# A nanobody at the surface of the HPr-like protein Crh

The starting design was a nanobody that sat across helices and adjoining loops of its target, the HPr-like protein Crh. All structures and binding outcomes described here were computed, not measured.

Target sequence: MVQQKVEVRLKTGLQARPAALFVQEANRFTSDVFLEKDGKKVNAKSIMGLMSLAVSTGTEVTLIAQGEDEQEALEKLAAYVQEEV

Starting nanobody: EVQLVESGGGVVQPGGSLRLSCAASGFILSKFWSYWYRQAAGIERELIASITTKGRIEYVDSVKGRFTISRDNSENTMYLQMNSLRAEDTGLYYCASIDLRGFSISDDDEYWGQGTLVTVSS

This is the structural model for those sequences.
């Protein structure tokens, strides 16, 4: 298990197309992936879970990965949410 | 010219059923990630159902077991079968589709219909 606190820097946060792209990328990894905000942890491979977290730009979240490719998953997804676009 | 057109909304009694349609033109619907949203007056839009390009379906808990999303590729149309309707299901229902084949995160490749109104009243 690996985890990292990251600031979401996507201009719209994790909603709509950015959330769909994040979920698509997370599903490429065999590891379990979670996002946690304010003590609420959701499955990062679920669009309904991710949207329920209501993550806006500038929000700090904890990205959690557990599995064979956990380090690669963490690095890729952390970079994704920290892009200033 | 990409268009999504919803239809099938109307007034029904609690416990009733409606089937919404979302007809796509200008693109192949099955190649996009597609969604149903709803919006009650004075409330933010709620994502209620989604279907991926590969057919994976998810629902929000409040509609699980009552609503069924489906897609007819020969008609290029997505459907939402709504059963056991409740007053809280009243709202404007939108379909949307997102082209995820591009790499850019900032692209605005999300397409929306105009919405169809569903009213559940006793």
């Amino acid at each position: 298990m690996v985890q990292q606190k990251v600031e979401v820097r996507l201009k719209t946060g994790l909603q709509a197309r950015p959330a769909a792209l994040f979920v698509q990328e997370a599903n490429r990894f065999t590891s379990d992936v979670f996002l946690e905000k304010d003590g609420k942890k959701v499955n990062a491979k679920s669009i309904m879970g991710l949207m329920s977290l209501a993550v806006s730009t500038g929000t700090e979240v904890t990205l959690i990965a557990q599995g064979e490719d956990e380090q690669e998953a963490l690095e890729k997804l952390a970079a994704y949410v920290q892009e200033e676009v | 010219e990409v268009q999504l057109v919803e239809s099938g909304g109307g007034v029904v009694q609690p416990g009733g059923s409606l089937r919404l349609s979302c007809a796509a033109s200008g693109f192949i619907l099955s190649k996009f990630w597609s969604y149903w949203y709803r919006q009650a007056a004075g409330i933010e839009r709620e994502l209620i159902a989604s279907i991926t390009t590969k057919g994976r379906i998810e629902y929000v808990d409040s509609v699980k077991g009552r609503f069924t999303i489906s897609r007819d590729n020969s008609e290029n149309t997505m459907y939402l079968q709504m059963n056991s309707l409740r007053a809280e299901d009243t709202g404007l229902y939108y379909c949307a589709s997102i082209d995820l084949r591009g790499f850019s995160i900032s692209d605005d490749d999300e397409y929306w219909g105009q919405g169809t109104l569903v009213t559940v009243s006793s």

Numbering is sequential along each chain and follows no antibody scheme. The binder's CDR3 lay around Crh R17, hydrogen-bonding to it through the backbone of D99 and S104. In CDR1, W33 rested on Crh A20, V23 and I47, while E58 in CDR2 hydrogen-bonded to Crh S46 and the adjacent backbone. Framework residue L47 covered Crh I47, M48 and M51.

## 1. S50->M + Y59->F + D99->I + L100->Y

Binder S50 had grazed Crh I47 and M48, and Y59 had grazed M48. The D99 backbone had bonded to Crh R17, and L100 had lain against Crh A20 and L21. Following these mutations, the binder was predicted to bind less tightly than its parent, the best design so far. No reliable pose emerged to explain why.

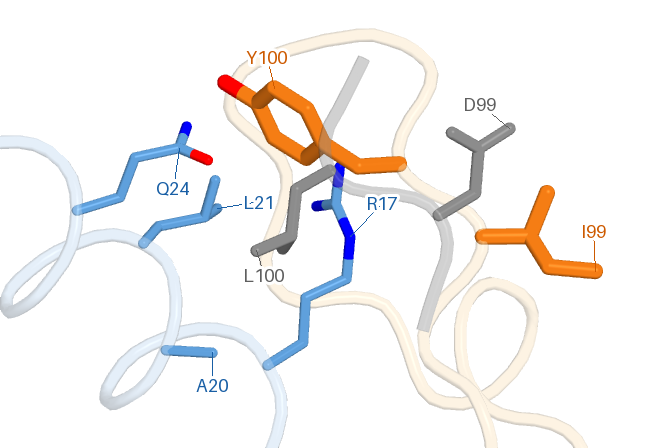
L100->Y and D99->I are overlaid on the parent's pose near Crh R17, A20, L21 and Q24, with old side chains gray, new ones orange and target residues blue. Throughout, dashed lines are the polar contacts of just the one model drawn; the text follows the consensus of the predictions, so the two can differ.

## 2. D109->L

D109, in CDR3, had only brushed Crh R17. Carrying leucine there, the variant was expected to bind much like the parent, which was retained. L109 packed against R17, but the added contact brought no evident benefit alone.

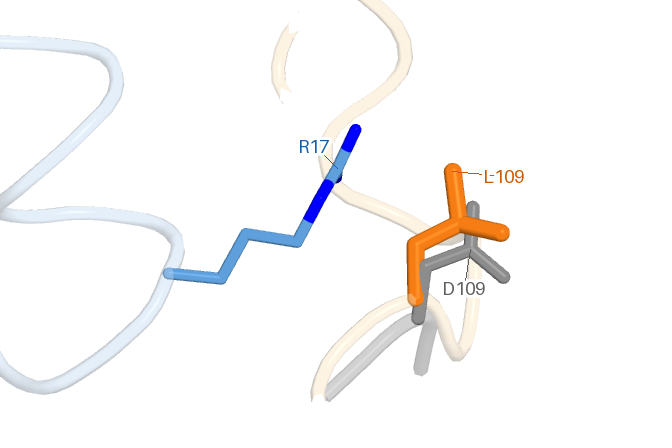
D109->L is shown beside Crh R17.

## 3. G102->S + F103->P + I105->L

In CDR3, G102 had skimmed Crh R17, F103 had lacked a steady partner, and I105 had nestled among Crh L10, P18, Y80 and V85. The mutations appeared inconsequential for predicted binding and were not kept. S102 gained a backbone hydrogen bond to Crh R17, P103 grazed Crh L21, and L105 lost Crh P18. Small gains and losses may have cancelled.

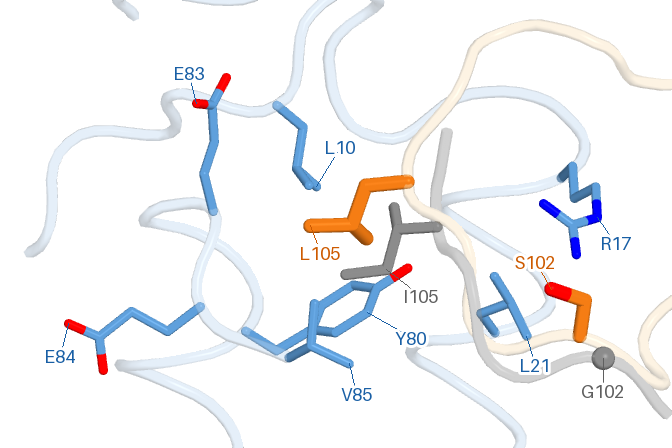
I105->L and G102->S are shown with Crh L10, R17, L21, Y80 and V85.

## 4. I98->V + S106->H + D109->L

Binder I98 had pressed on Crh A16 and R17. S106 and D109 had lightly touched that arginine, with S106 also brushing Crh V85. For this combination, computed binding was higher, and the variant became the parent.

V98 kept both partners, H106 packed against Crh V85, and L109 against Crh R17. Binder Y35 gained packing and a hydrogen bond to the backbone of Crh A16, and E58 gained packing on Crh I47. The smaller valine may have allowed closer seating, although it was not tested separately. D109->L alone had not sufficed.

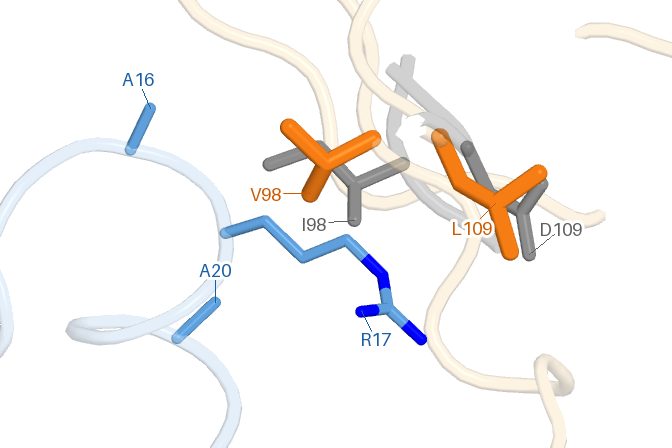
I98->V and D109->L are shown near Crh A16, R17 and A20.

## 5. W33->Y + Y35->I + L100->Q

Binder W33 had covered Crh A20, V23 and I47, Y35 had held Crh A16 and I47, and L100 had met Crh A20, L21 and Q24. After these mutations, the binder was predicted to bind far less tightly. It had no dependable pose, but shrinking two aromatics and making a leucine polar plausibly suited this largely nonpolar patch poorly.

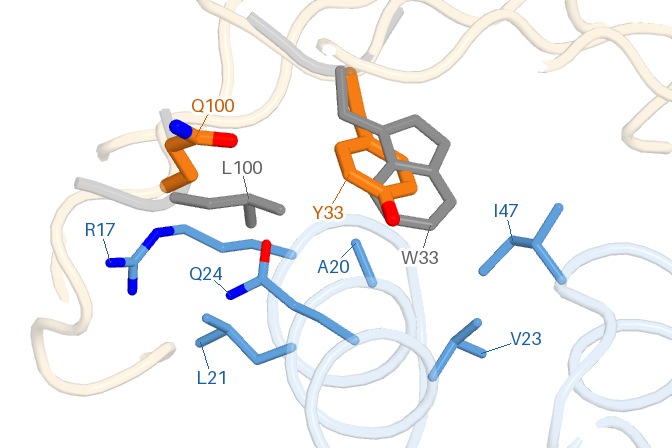
W33->Y and L100->Q are overlaid on the parent's pose near Crh A20, L21, V23, Q24 and I47.

## 6. R56->W + E58->V + L109->W

Binder R56 had skirted Crh N27 and K45, E58 had hydrogen-bonded to Crh S46 and the I47 backbone, and L109 had leaned on Crh R17. With these replacements, the variant was modelled as a far weaker binder and could not be placed reliably. Valine's side chain cannot accept hydrogen bonds, making E58->V a suspect, though either tryptophan could have contributed.

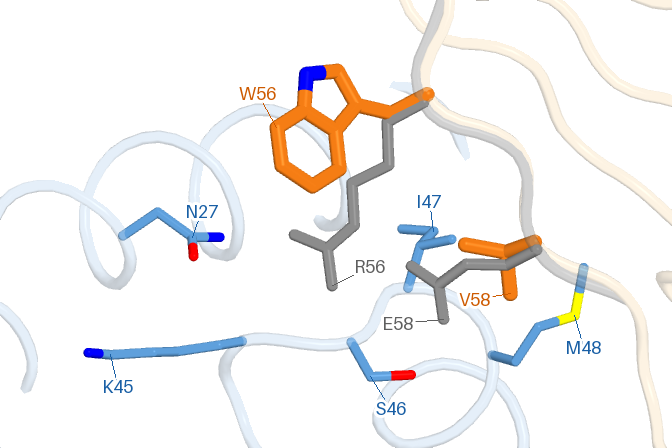
E58->V and R56->W are overlaid on the parent's pose near Crh N27, K45, S46, I47 and M48.

## 7. D99->K

Binder D99 had bonded to Crh R17 through its backbone. Lysine appeared highly detrimental to predicted binding, and no trustworthy pose resulted. Since lysine offers the same backbone groups, the side chain evidently mattered. Aspartate may have supported the loop's shape or complemented the arginine's positive charge, which lysine would repel.

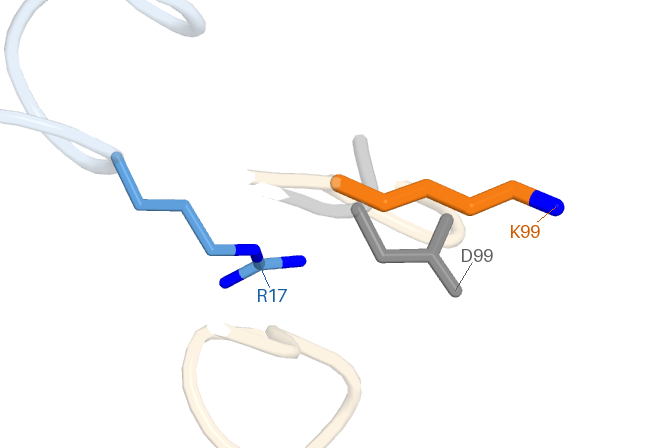
D99->K is overlaid on the parent's pose beside Crh R17.

## 8. E58->V + Y59->F + S104->Y

Binder E58 had engaged Crh S46, I47 and M48, Y59 had brushed Crh M48, and the S104 backbone had bonded to Crh R17. For this variant, computed binding was far lower, with no clear pose. A second large loss involving E58->V suggested that the carboxylate's hydrogen bonds mattered, although neither variant isolated it.

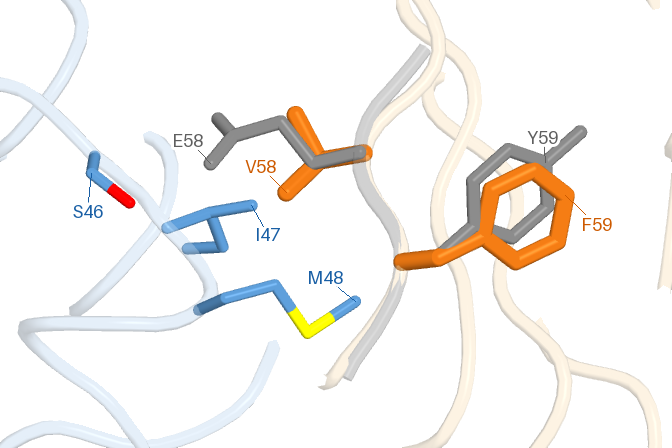
E58->V and Y59->F are overlaid on the parent's pose near Crh S46, I47 and M48.

## 9. V98->W + H106->G + L109->N

In CDR3, V98 had contacted Crh A16 and R17, H106 Crh V85, and L109 Crh R17. Following the mutations, the binder was expected to bind less tightly. W98 additionally reached Crh A20, but G106 lost steady contact and N109 only grazed the arginine. Binder Y35 lost Crh A16, and E58 its packing on Crh I47, as though the bulky indole had propped the surfaces apart.

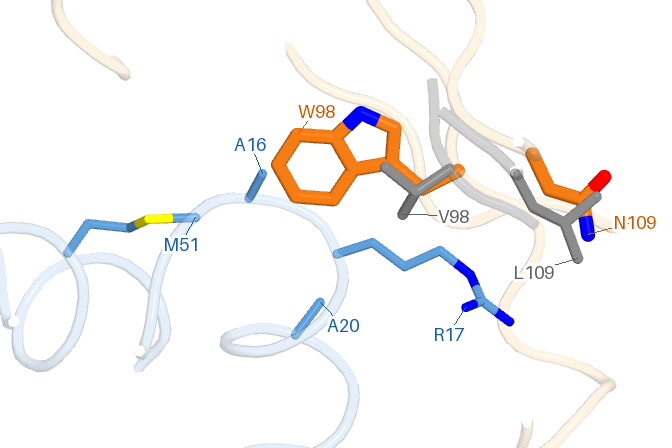
V98->W and L109->N are shown with Crh A16, R17, A20 and M51.

## 10. W33->Y + Y59->G + D99->S + D107->E

Binder W33 had spanned Crh A20, V23 and I47, and D99 had bonded to Crh R17. Y59 and D107 had made glancing contact with Crh M48 and R17, respectively. Carrying all four mutations, the variant was predicted to be a far weaker binder. Without a reliable pose the cause remained open, though losing D99 again was a plausible contributor.

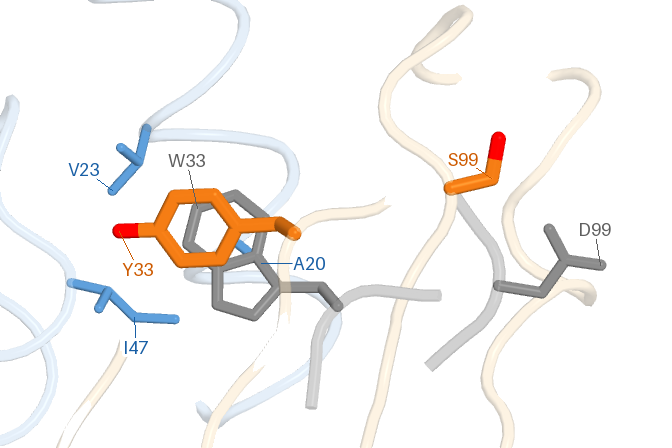
W33->Y and D99->S are shown with Crh A20, V23 and I47.

## 11. W33->L + R56->L + H106->I

Binder W33 had rested on Crh A20, V23 and I47, R56 had skimmed Crh N27 and K45, and H106 had met Crh V85. The mutations appeared detrimental to modelled binding. L33 reached only Crh I47, L56 had no steady partner, and I106 kept Crh V85. Binder Y35 exchanged Crh A16 for M51, while E58 traded packing on Crh I47 for a bond to the M48 backbone. Leucine was probably too small to replace tryptophan's broad face.

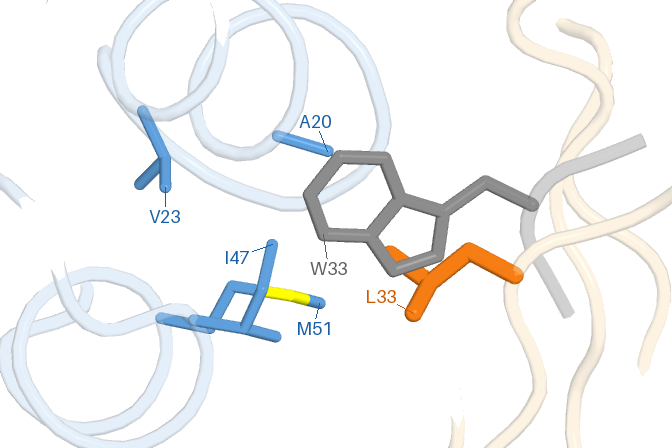
W33->L is shown against Crh A20, V23, I47 and M51.

## 12. D99->N + L100->N + G102->L + I105->V

In CDR3, D99 had bonded to Crh R17 and G102 had brushed it. L100 had covered Crh A20, L21 and Q24, and I105 Crh L10 and Y80. After these mutations, the binder was predicted to bind far less tightly and lacked a credible pose. Lost charge and reduced nonpolar packing were both possible causes.

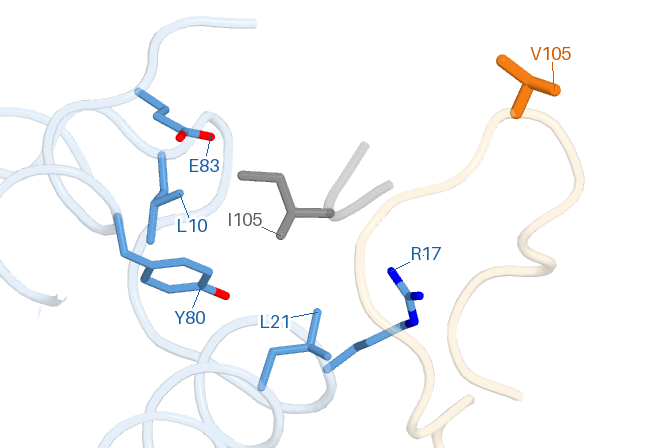
I105->V is overlaid on the parent's pose near Crh L10, R17, L21, Y80 and E83.

## 13. T52->D + R56->K + L100->V + G102->S

In CDR2, T52 had made no steady contact and R56 had grazed Crh N27 and K45. Binder L100 had lain on Crh A20, L21 and Q24, and G102 had skimmed Crh R17. For this set, computed binding was higher, and it became the parent.

V100 kept leucine's partners and added a backbone hydrogen bond to Crh Q24, while S102 added one to Crh R17. Binder F103 now settled on Crh L21, E25 and Y80. D52 and K56 remained peripheral, suggesting that the gain came from a better-seated CDR3, though no single mutation could be credited.

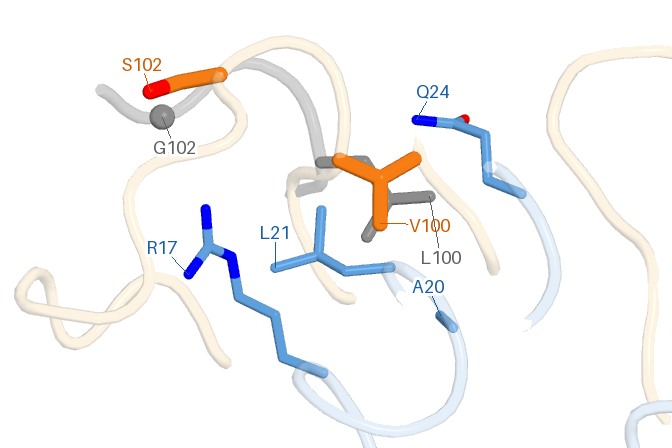
L100->V and G102->S are shown with Crh R17, A20, L21 and Q24.

## 14. D107->G

D107, in CDR3, had held no steady contact in this parent. Carrying glycine there, the variant was predicted to be a stronger binder and was carried forward. G107 itself only brushed Crh R17. Binder F103 gained Crh K76, I105 exchanged Crh E83 for P18, and S102 lost its bond to Crh R17. The benefit was probably indirect, with glycine's flexibility letting nearby hydrophobic side chains settle.

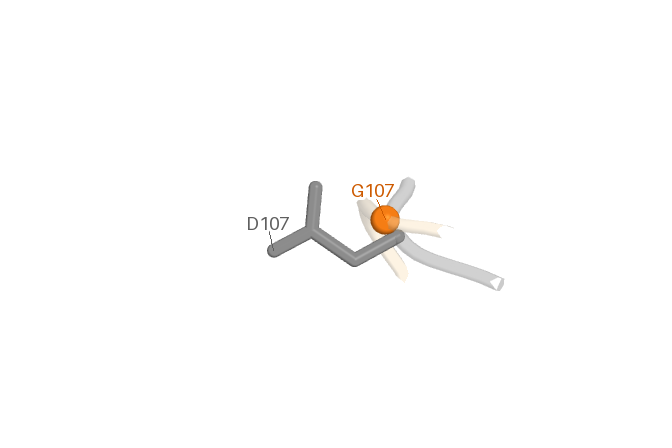
D107->G is shown with no target residue close enough to be drawn.

## 15. V98->Y

Binder V98 had sat against Crh A16 and R17. Tyrosine appeared highly detrimental to computed binding. Y98 kept both contacts, but Y35 lost its hydrogen bond to Crh A16, and V100 lost Crh A20. As with tryptophan, a large ring here seemed to displace its neighbours.

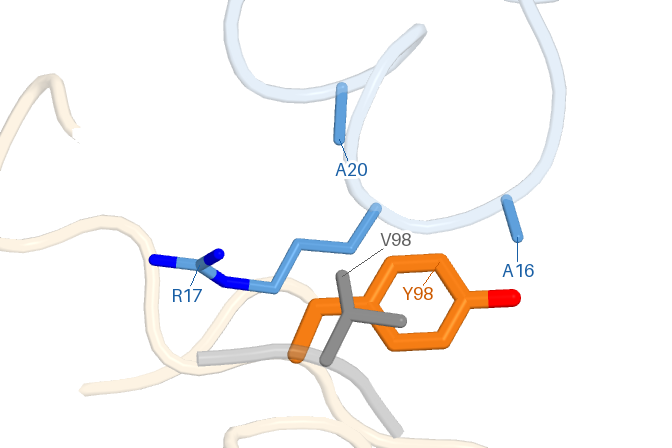
V98->Y is shown near Crh A16, R17 and A20.

## 16. Y35->F + S102->G + S104->P + G107->Y

Binder Y35 had bonded to the Crh A16 backbone and packed against A16, I47 and M51. S102 had grazed Crh R17 and L21, the S104 backbone had bonded to that arginine, and G107 had brushed it. For this variant, predicted binding was lower.

F35 retained only Crh M51, while G102 kept its light contacts. P104 met Crh L10, L21 and Y80, and Y107 engaged Crh K11 and T12, but F103 lost Crh L21 and E25, and W33 lost Crh Q24. The new contacts apparently could not offset these losses and the removal of two hydrogen-bond donors, the Y35 hydroxyl and the S104 backbone NH.

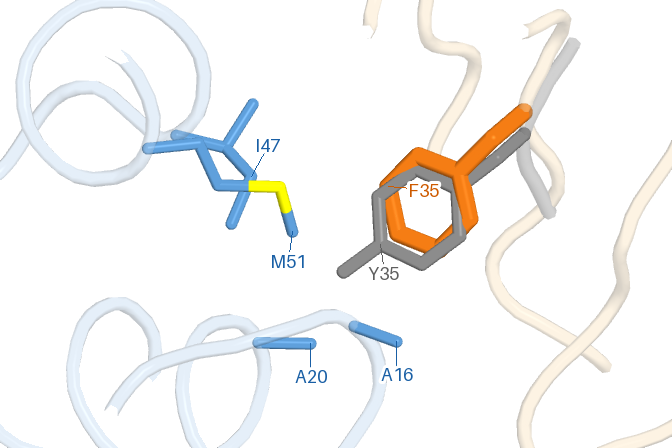
Y35->F is shown with Crh A16, A20, I47 and M51.

## What Crh wants from a binder

Variant 14 was the best design, predicted to bind far better than the start. It carried T52->D + R56->K + I98->V + L100->V + G102->S + S106->H + D107->G + D109->L.

Final nanobody: EVQLVESGGGVVQPGGSLRLSCAASGFILSKFWSYWYRQAAGIERELIASIDTKGKIEYVDSVKGRFTISRDNSENTMYLQMNSLRAEDTGLYYCASVDVRSFSIHGDLEYWGQGTLVTVSS

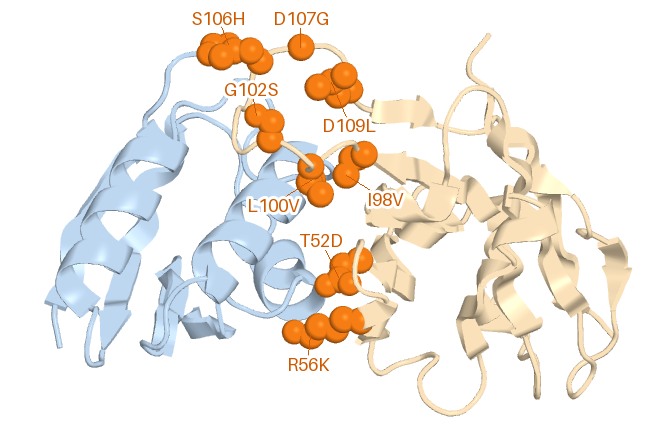
The final complex is shown with Crh pale blue, the binder pale orange and side chains that differ from the start as orange spheres.

The predictions favored broad nonpolar cover of Crh A20, V23, I47, M48 and M51, supplied by binder W33, Y35 and L47. Polar anchors flanked this patch: the Y35 hydroxyl at the Crh A16 backbone, and the E58 carboxylate at Crh S46 and the I47 backbone.

They also favored a CDR3 that surrounded Crh R17, with backbone hydrogen bonds from D99, S104 and I105 and packing from V98, L109 and E110. Hydrophobic V100, F103 and I105 extended the interface over Crh L21, Y80 and L10.

The clearest preferences, from single mutations, were compact valine over tyrosine at binder position 98, aspartate over lysine at 99, and glycine over aspartate at 107. Less directly, combined mutations argued against shrinking W33, removing the Y35 hydroxyl or making E58 nonpolar.